# Reshaping a nanobody against a Helicobacter pylori endonuclease

The target is the ulcer-associated gene restriction endonuclease of Helicobacter pylori, or possibly one domain of it.

Target sequence: MRLVVWRWVYHNLYFRRFIMAVVIKVVNGKIQEYENGIHKRTYGSNIVAADTDGHIVAAVTAKGRIEEYENGIHKRTYGSNIVAADTDGHIVAAVTAKGRIEEYENGIHKRTYGSNAVNVQVSGGVVAVTTSKGKVEEYKNGIHKRTY

Starting nanobody: QVQLQESGGGLVQAGGSLRLSCAASERLDLGYVVGWFRQGPGKEREFAAAILLALNPTYYADSVKGRFTISRDNDKNTVYLQMNSLKPDDTAVYYCAANEYSKGFNPLRPEDYAYWGQGTQVTVSS

Structure prediction before any mutation:
Amino acid sequence: MRLVVWRWVYHNLYFRRFIMAVVIKVVNGKIQEYENGIHKRTYGSNIVAADTDGHIVAAVTAKGRIEEYENGIHKRTYGSNIVAADTDGHIVAAVTAKGRIEEYENGIHKRTYGSNAVNVQVSGGVVAVTTSKGKVEEYKNGIHKRTY
Amino acid sequence: QVQLQESGGGLVQAGGSLRLSCAASERLDLGYVVGWFRQGPGKEREFAAAILLALNPTYYADSVKGRFTISRDNDKNTVYLQMNSLKPDDTAVYYCAANEYSKGFNPLRPEDYAYWGQGTQVTVSS
Repeated sequence: MRLVVWRWVYHNLYFRRFIMAVVIKVVNGKIQEYENGIHKRTYGSNIVAADTDGHIVAAVTAKGRIEEYENGIHKRTYGSNIVAADTDGHIVAAVTAKGRIEEYENGIHKRTYGSNAVNVQVSGGVVAVTTSKGKVEEYKNGIHKRTY
Repeated sequence: QVQLQESGGGLVQAGGSLRLSCAASERLDLGYVVGWFRQGPGKEREFAAAILLALNPTYYADSVKGRFTISRDNDKNTVYLQMNSLKPDDTAVYYCAANEYSKGFNPLRPEDYAYWGQGTQVTVSS
């Protein structure tokens, strides 16, 4: 019960700025994109995770690469050893299998930071890193801001 | 619905080893995380180890790091927890759990897992 409510609330809060339209989910290695509850397109291959800011989709492949899509169209592939990623539409922050954060803009690596990272969320240029120590570390432009 | 079944628990003397298995009722795709949690007498359920099926990164609680190893076999339906150098404090019911690896998911939080096994008892005698 609690996990279902948290996932619903989180999903809705993330999409408030973009709510009018876009929800994605990963099914059988592909991205299914919906606008206002209506299936619009299916794309990608070997996808294990994906997230969106409502326009850009940052997807992670089973081979540890990031694939960026816009309107279902592949724009670029980059990164290596990636297990999770998120985007705010300006940056993409990714978690590597070794627990580091790699930050990209338009597919260009900008910085590497963090340790023990297991997941990541990005909003407004703030990168929130979930660590294997059970804490959240916030960074902006690669600079640690707080831990909680 | 994914169903998980643990096995391999039992009674063992301190310093011994056990290997737990978590069998899934169907093949989990590579976007899943499988975790092991444990609940000792009078304690809350706590994280022990997890593995993301894509690229197999692993995560361990500090209390078990270096002694426990999480792995999976090539058929991808079974995840293992190899427990070495067991201590009486490791006595607990061990639970297998699984979930899709999504935005905001924390592999260390039991609340983030949707699928749970029934548990297997591990008892470590002094």

The nanobody sits across several target strands and neighboring loops. Its CDR2 loop gathers around the target's Val83, while CDR3 hydrogen-bonds to Asn119 and reaches the acidic Asp51 and Asp86. Nothing was tested at the bench: all structures and binding effects here are computed.

Numbering is sequential along each chain, without an antibody scheme. Mutations are always in the nanobody, and the residues they contact belong to the target. Each step is compared with the baseline, the best design so far.

## 1. Ser102 to Tyr

Ser102, in CDR3, hydrogen-bonds to Asn119 through its backbone. Tyrosine here is predicted to be damaging. That bond disappears, although Tyr101 gains one to Asn119, which suggests the loop shifts unfavorably.

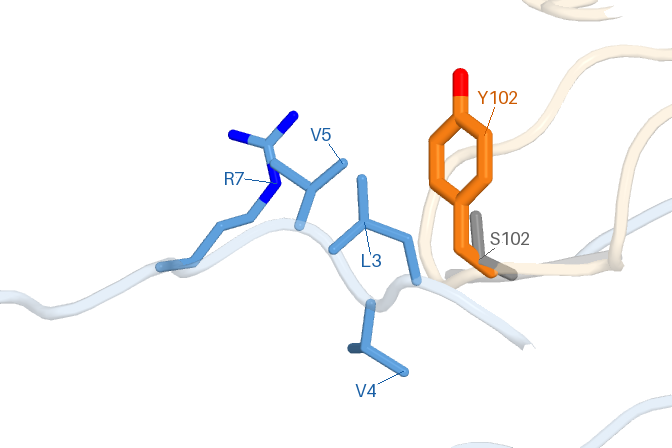
Ser102 to Tyr, with the old side chain gray, the new one orange, and target residues Leu3, Val4, Val5 and Arg7 blue. Dashes in these pictures mark polar contacts in a single prediction; a bond that most other predictions lack is treated as absent in the text.

## 2. Tyr101 to Ser, Gly104 to Asn, Asp112 to Thr

Within CDR3, Tyr101 rests against Ala84 and Asn119 and hydrogen-bonds to Val118's backbone. Gly104 grazes Asn119 and Gln121, and Asp112 has no lasting contact. The set is predicted to be damaging. No reliable binding pose emerges, so the cause stays open.

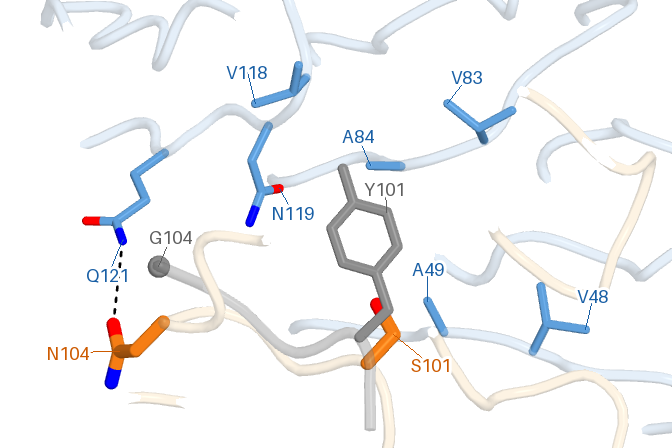
Tyr101 to Ser and Gly104 to Asn, with target Ala84, Val118, Asn119 and Gln121.

## 3. Pro57 to Val, Ser102 to Phe, Leu108 to Gly

CDR2's Pro57 lies against Val83 and Ala97, Ser102 bonds to Asn119, and CDR3's Leu108 covers Ser132 and Lys133. Together these mutations are predicted to be severely damaging. The nanobody's placement becomes uncertain, perhaps because losing proline and adding glycine loosens both loops.

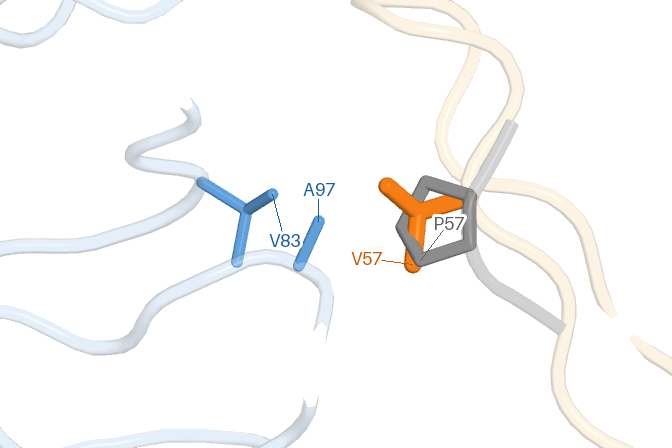
Pro57 to Val, with target Val83 and Ala97.

## 4. Tyr101 to Val

This mutation removes the ring that meets Ala84 and Asn119. It is predicted to be tolerated, with little net change. Valine makes no consistent contact, and Lys103 stops nestling against Asp86. Tyrosine may contribute less than its contacts imply.

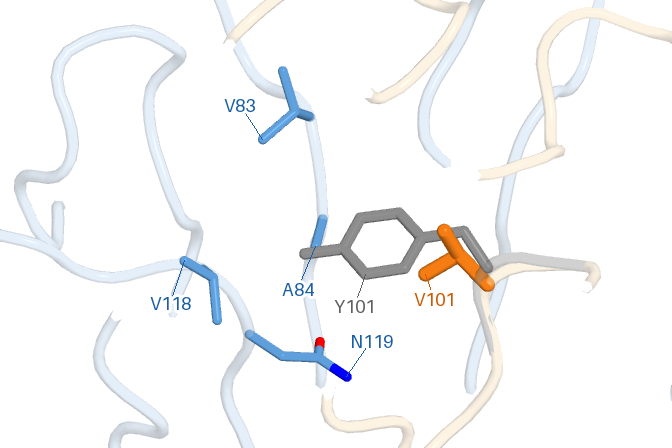
Tyr101 to Val, with target Val83, Ala84, Val118 and Asn119.

## 5. Leu30 to Thr, Phe105 to Trp, Asn106 to Asp

CDR1's Leu30 brushes Val48 and Ala62. In CDR3, Phe105's backbone bonds to Asn119 and Asn106 touches Thr130. The prediction is that this trio is damaging.

Those contacts survive, while Tyr59 gains Ser132 and Leu108 gains Gly134. However, Tyr101 loses its close fit with Asn119, as does Lys103 with Asp86, which may outweigh the gains.

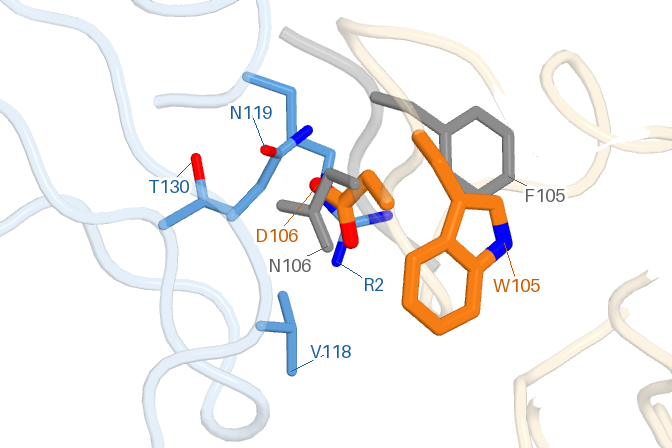
Phe105 to Trp and Asn106 to Asp, with target Val118, Asn119 and Thr130.

## 6. Glu100 to Tyr

Glu100, in CDR3, has no regular target partner. Tyrosine is predicted to be tolerated, leaving binding about level. It only skims Val26, probably too lightly to matter.

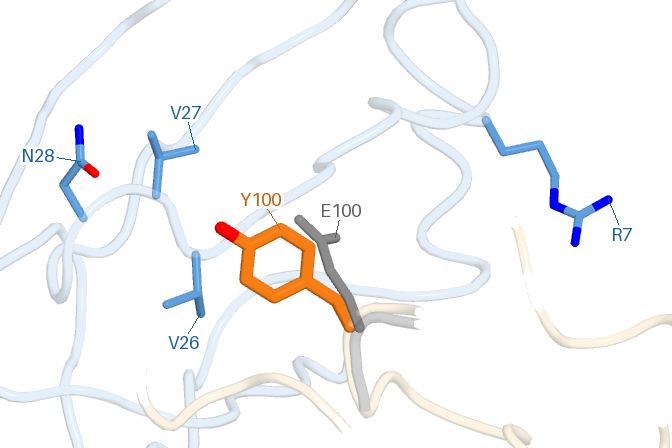
Glu100 to Tyr, with target Arg7, Val26, Val27 and Asn28.

## 7. Tyr101 to Pro, Ser102 to Arg, Lys103 to Tyr

Tyr101 and Ser102 both engage Asn119. Lys103 lies among Asp51, Asp86 and Gln121, forming a salt bridge with Asp86. Replacing the whole stretch is predicted to be highly damaging. The model finds no dependable pose; proline could distort the loop, and tyrosine cannot supply lysine's charge.

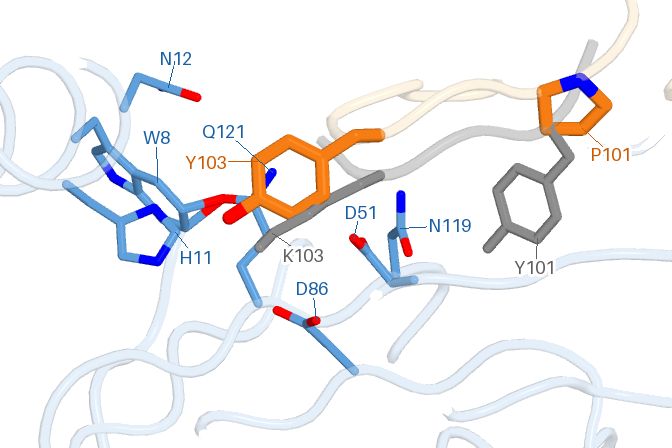
Lys103 to Tyr and Tyr101 to Pro, with target Asp51, Asp86, Asn119 and Gln121.

## 8. Tyr101 to Phe

This removes only the hydroxyl from the tyrosine that touches Ala84 and Asn119 and bonds to Val118. The mutation is predicted to be advantageous, and Phe101 enters the baseline.

The ring keeps Ala84 and Asn119, the hydrogen bond goes, and Tyr59 settles against Ser132. Perhaps burying the hydroxyl costs more than its bond repays. That would also fit valine, which gives up both ring and hydroxyl and breaks even.

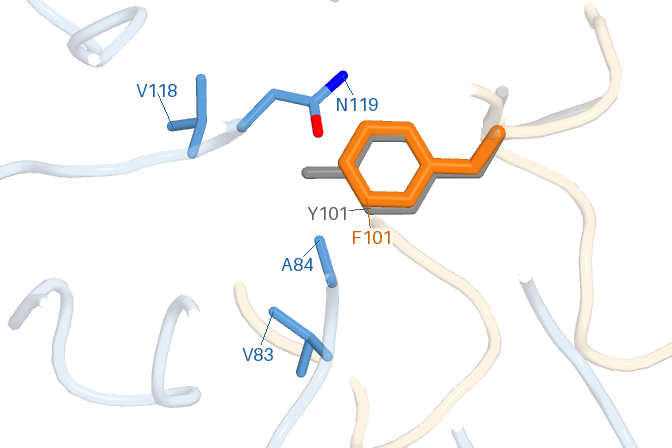
Tyr101 to Phe, with target Val83, Ala84, Val118 and Asn119.

## 9. Tyr59 to Ile, Lys103 to Arg, Asn106 to Asp

CDR2's Tyr59 covers Val118 and Ser132, Lys103 pairs with Asp86, and Asn106 meets Thr130. This combination is predicted to be damaging. All those contacts remain and arginine adds a salt bridge to Asp51, so the contacts offer no explanation. Asp106 is shared with step 5, making it a suspect.

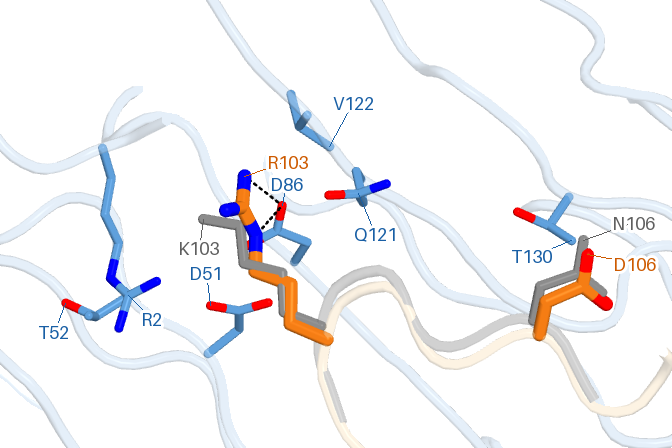
Lys103 to Arg and Asn106 to Asp, with target Asp51, Asp86, Gln121 and Thr130.

## 10. Tyr59 to Ser, Phe101 to Met, Phe105 to Thr

Here the ring on Val118 and Ser132 (Tyr59), the ring on Ala84 and Asn119 (Phe101), and Phe105, backbone-bonded to Asn119, all change. The result is predicted to be damaging. Thr105 keeps the bond, but Ser59 hardly reaches its partners and Met101 loses Ala84. Reduced surface coverage is a plausible cause.

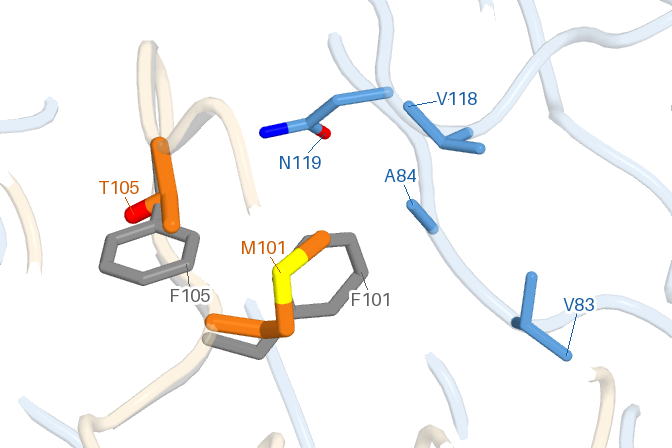
Phe101 to Met and Phe105 to Thr, with target Ala84, Val118 and Asn119.

## 11. Leu55 to Ser, Tyr59 to Asn, Phe101 to Leu

CDR2's Leu55 leans on Asn81 and Val83, Tyr59 on Val118 and Ser132, and Phe101 on Ala84 and Asn119. Changing them together is predicted to be very damaging. No convincing pose remains, possibly because small polar side chains cover the target's valines poorly.

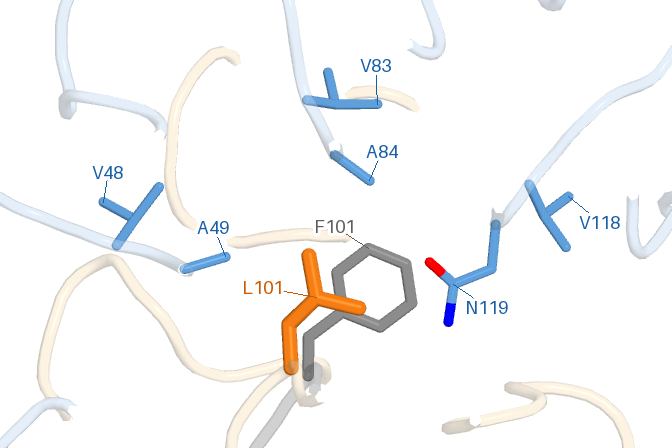
Phe101 to Leu, with target Ala49, Ala84, Val118 and Asn119.

## 12. Leu52 to Arg, Glu100 to Gln, Ser102 to Phe

CDR2's Leu52 touches Val83, Glu100 is essentially free, and Ser102 holds its backbone bond to Asn119. These mutations are predicted to be advantageous, and all join the baseline.

Arg52 keeps the Val83 contact and adds a hydrogen bond to its backbone, a natural role for a long side chain with a polar tip. Gln100 grazes Val26, and Phe102 preserves the Asn119 bond. Elsewhere, Leu30 gains Ala62 and Phe101 gains Ala49, while Lys103 eases away from Asp86 and Gln121. Arginine's bond may help, but no mutation is isolated.

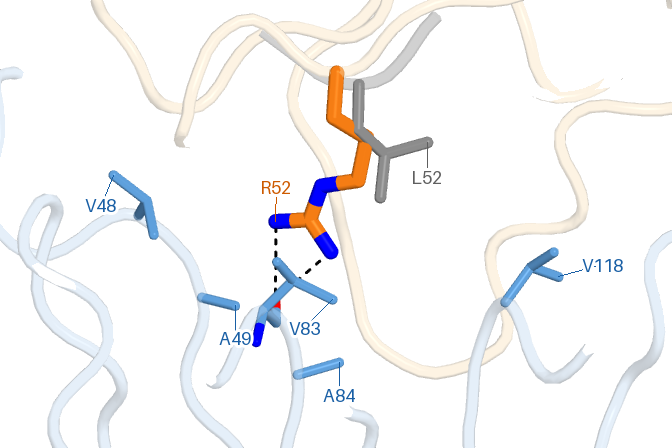
Leu52 to Arg, with target Val48, Ala49, Val83 and Ala84.

## 13. Gly31 to Ala

Gly31, in CDR1, sits at the edge of Val48. Alanine is predicted to be tolerated, with no clear gain, and the baseline stays. Its methyl group meets Val48, apparently too small an addition to count alone.

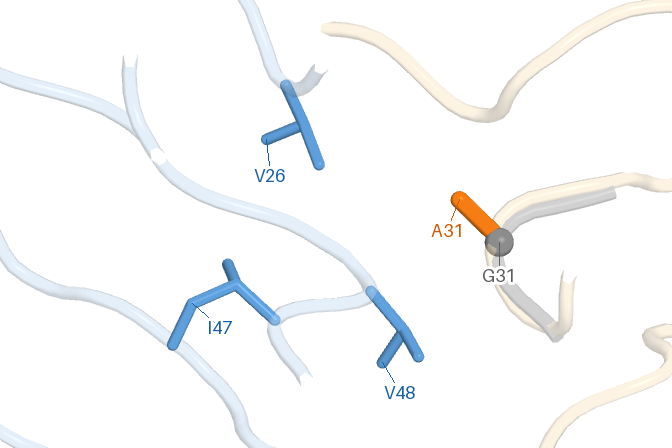
Gly31 to Ala, with target Val26, Ile47 and Val48.

## 14. Leu30 to Ile, Arg52 to Lys, Gly104 to Tyr

Leu30 contacts Ala62, Arg52 bonds to Val83's backbone, and Gly104 lightly touches Asn119 and Gln121. In combination, the mutations are predicted to be strongly damaging.

Ile30 retains Ala62, Tyr104 lies against Gln121, and Lys103 gains backbone hydrogen bonds to Asn119 and Gln121. Lys52 still touches Val83 but lacks arginine's hydrogen bond, the most visible loss and a possible cause.

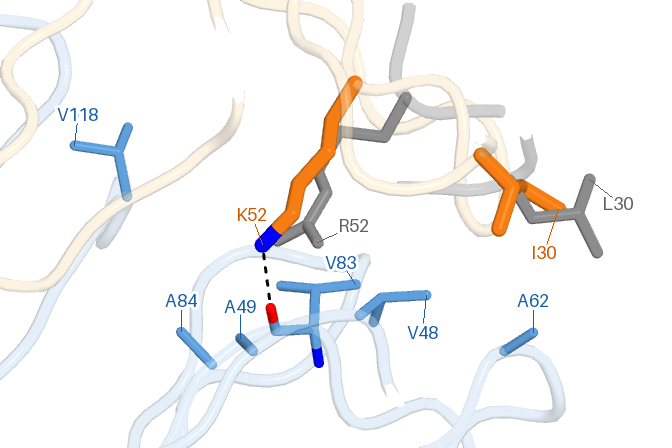
Arg52 to Lys and Leu30 to Ile, with target Val48, Ala62 and Val83.

## 15. Leu30 to Asp

Leu30 rests beside Ala62. An acid in its place is predicted to be tolerated, scarcely changing binding, so the baseline holds. Aspartate keeps the contact, suggesting that this position need not be hydrophobic.

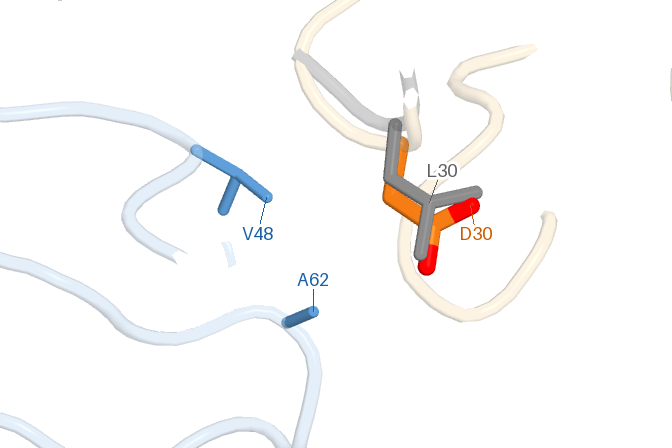
Leu30 to Asp, with target Val48 and Ala62.

## 16. Leu30 to Asp, Gly31 to Ala, Gly104 to Tyr

Leu30 meets Ala62, while Gly31 skims Val48 and Gly104 skims Asn119 and Gln121. This grouping is predicted to be advantageous and becomes the baseline.

Asp30 keeps Ala62, Ala31 contacts Val48, and Tyr104 covers Gln121. Lys103 again gains backbone bonds to Asn119 and Gln121. Since each CDR1 mutation is neutral alone, Tyr104 may be responsible, though they could act jointly. Its presence here also points toward Lys52 or Ile30 as the trouble in step 14.

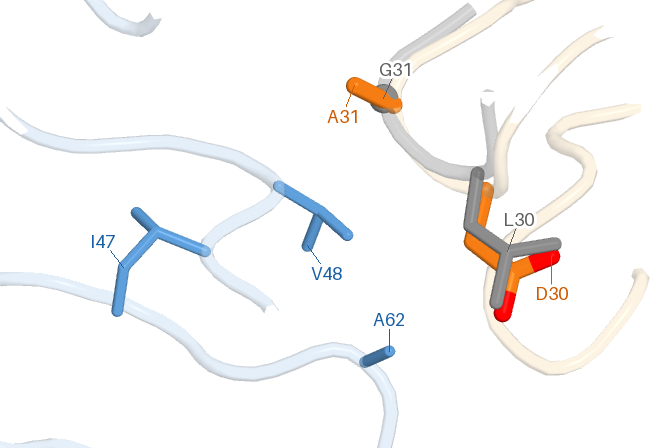
Leu30 to Asp and Gly31 to Ala, with target Ile47, Val48 and Ala62.

## The resulting design

Step 16 gives the best design overall, with a confidently modelled interface and far better predicted binding than the start. It carries Asp30, Ala31, Arg52, Gln100, Phe101, Phe102 and Tyr104.

Final nanobody: QVQLQESGGGLVQAGGSLRLSCAASERLDDAYVVGWFRQGPGKEREFAAAIRLALNPTYYADSVKGRFTISRDNDKNTVYLQMNSLKPDDTAVYYCAANQFFKYFNPLRPEDYAYWGQGTQVTVSS

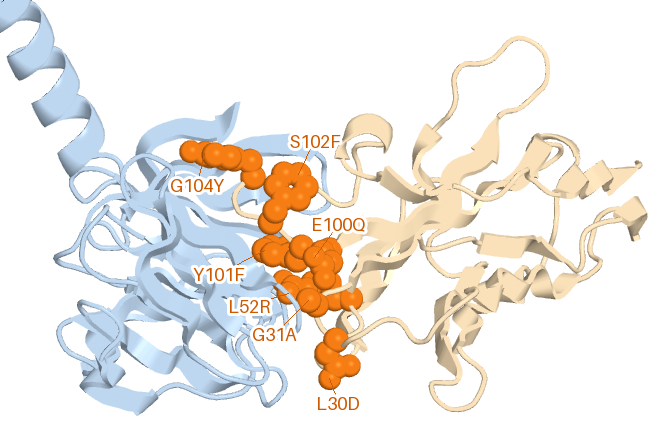
The final complex, with the target pale blue, the nanobody pale orange and the mutated side chains as orange spheres.

## What this target wants

The predictions favor hydrophobic cover for the target's valines: nanobody Leu55 and Pro57 over Val83, and Tyr59 and Pro107 over Val118. Arginine at 52 adds a bond to Val83's backbone. The clearest single preference is phenylalanine at 101, against Ala49, Ala84 and Asn119.

In CDR3, they favor backbone hydrogen bonds from positions 103 and 105 to Asn119, a lysine at 103 facing the target's acids (Asp51 in the final design), and, in this context, tyrosine at 104 over Gln121. Nanobody positions 30, 31 and 100 appear more forgiving.

The models disfavor tyrosine at 102, although phenylalanine is accommodated there in combination. Lysine at 52, aspartate at 106, small polar residues at 55 or 59, and loss of Pro57, Lys103 or Leu108 also look best avoided, though that evidence comes only from grouped mutations.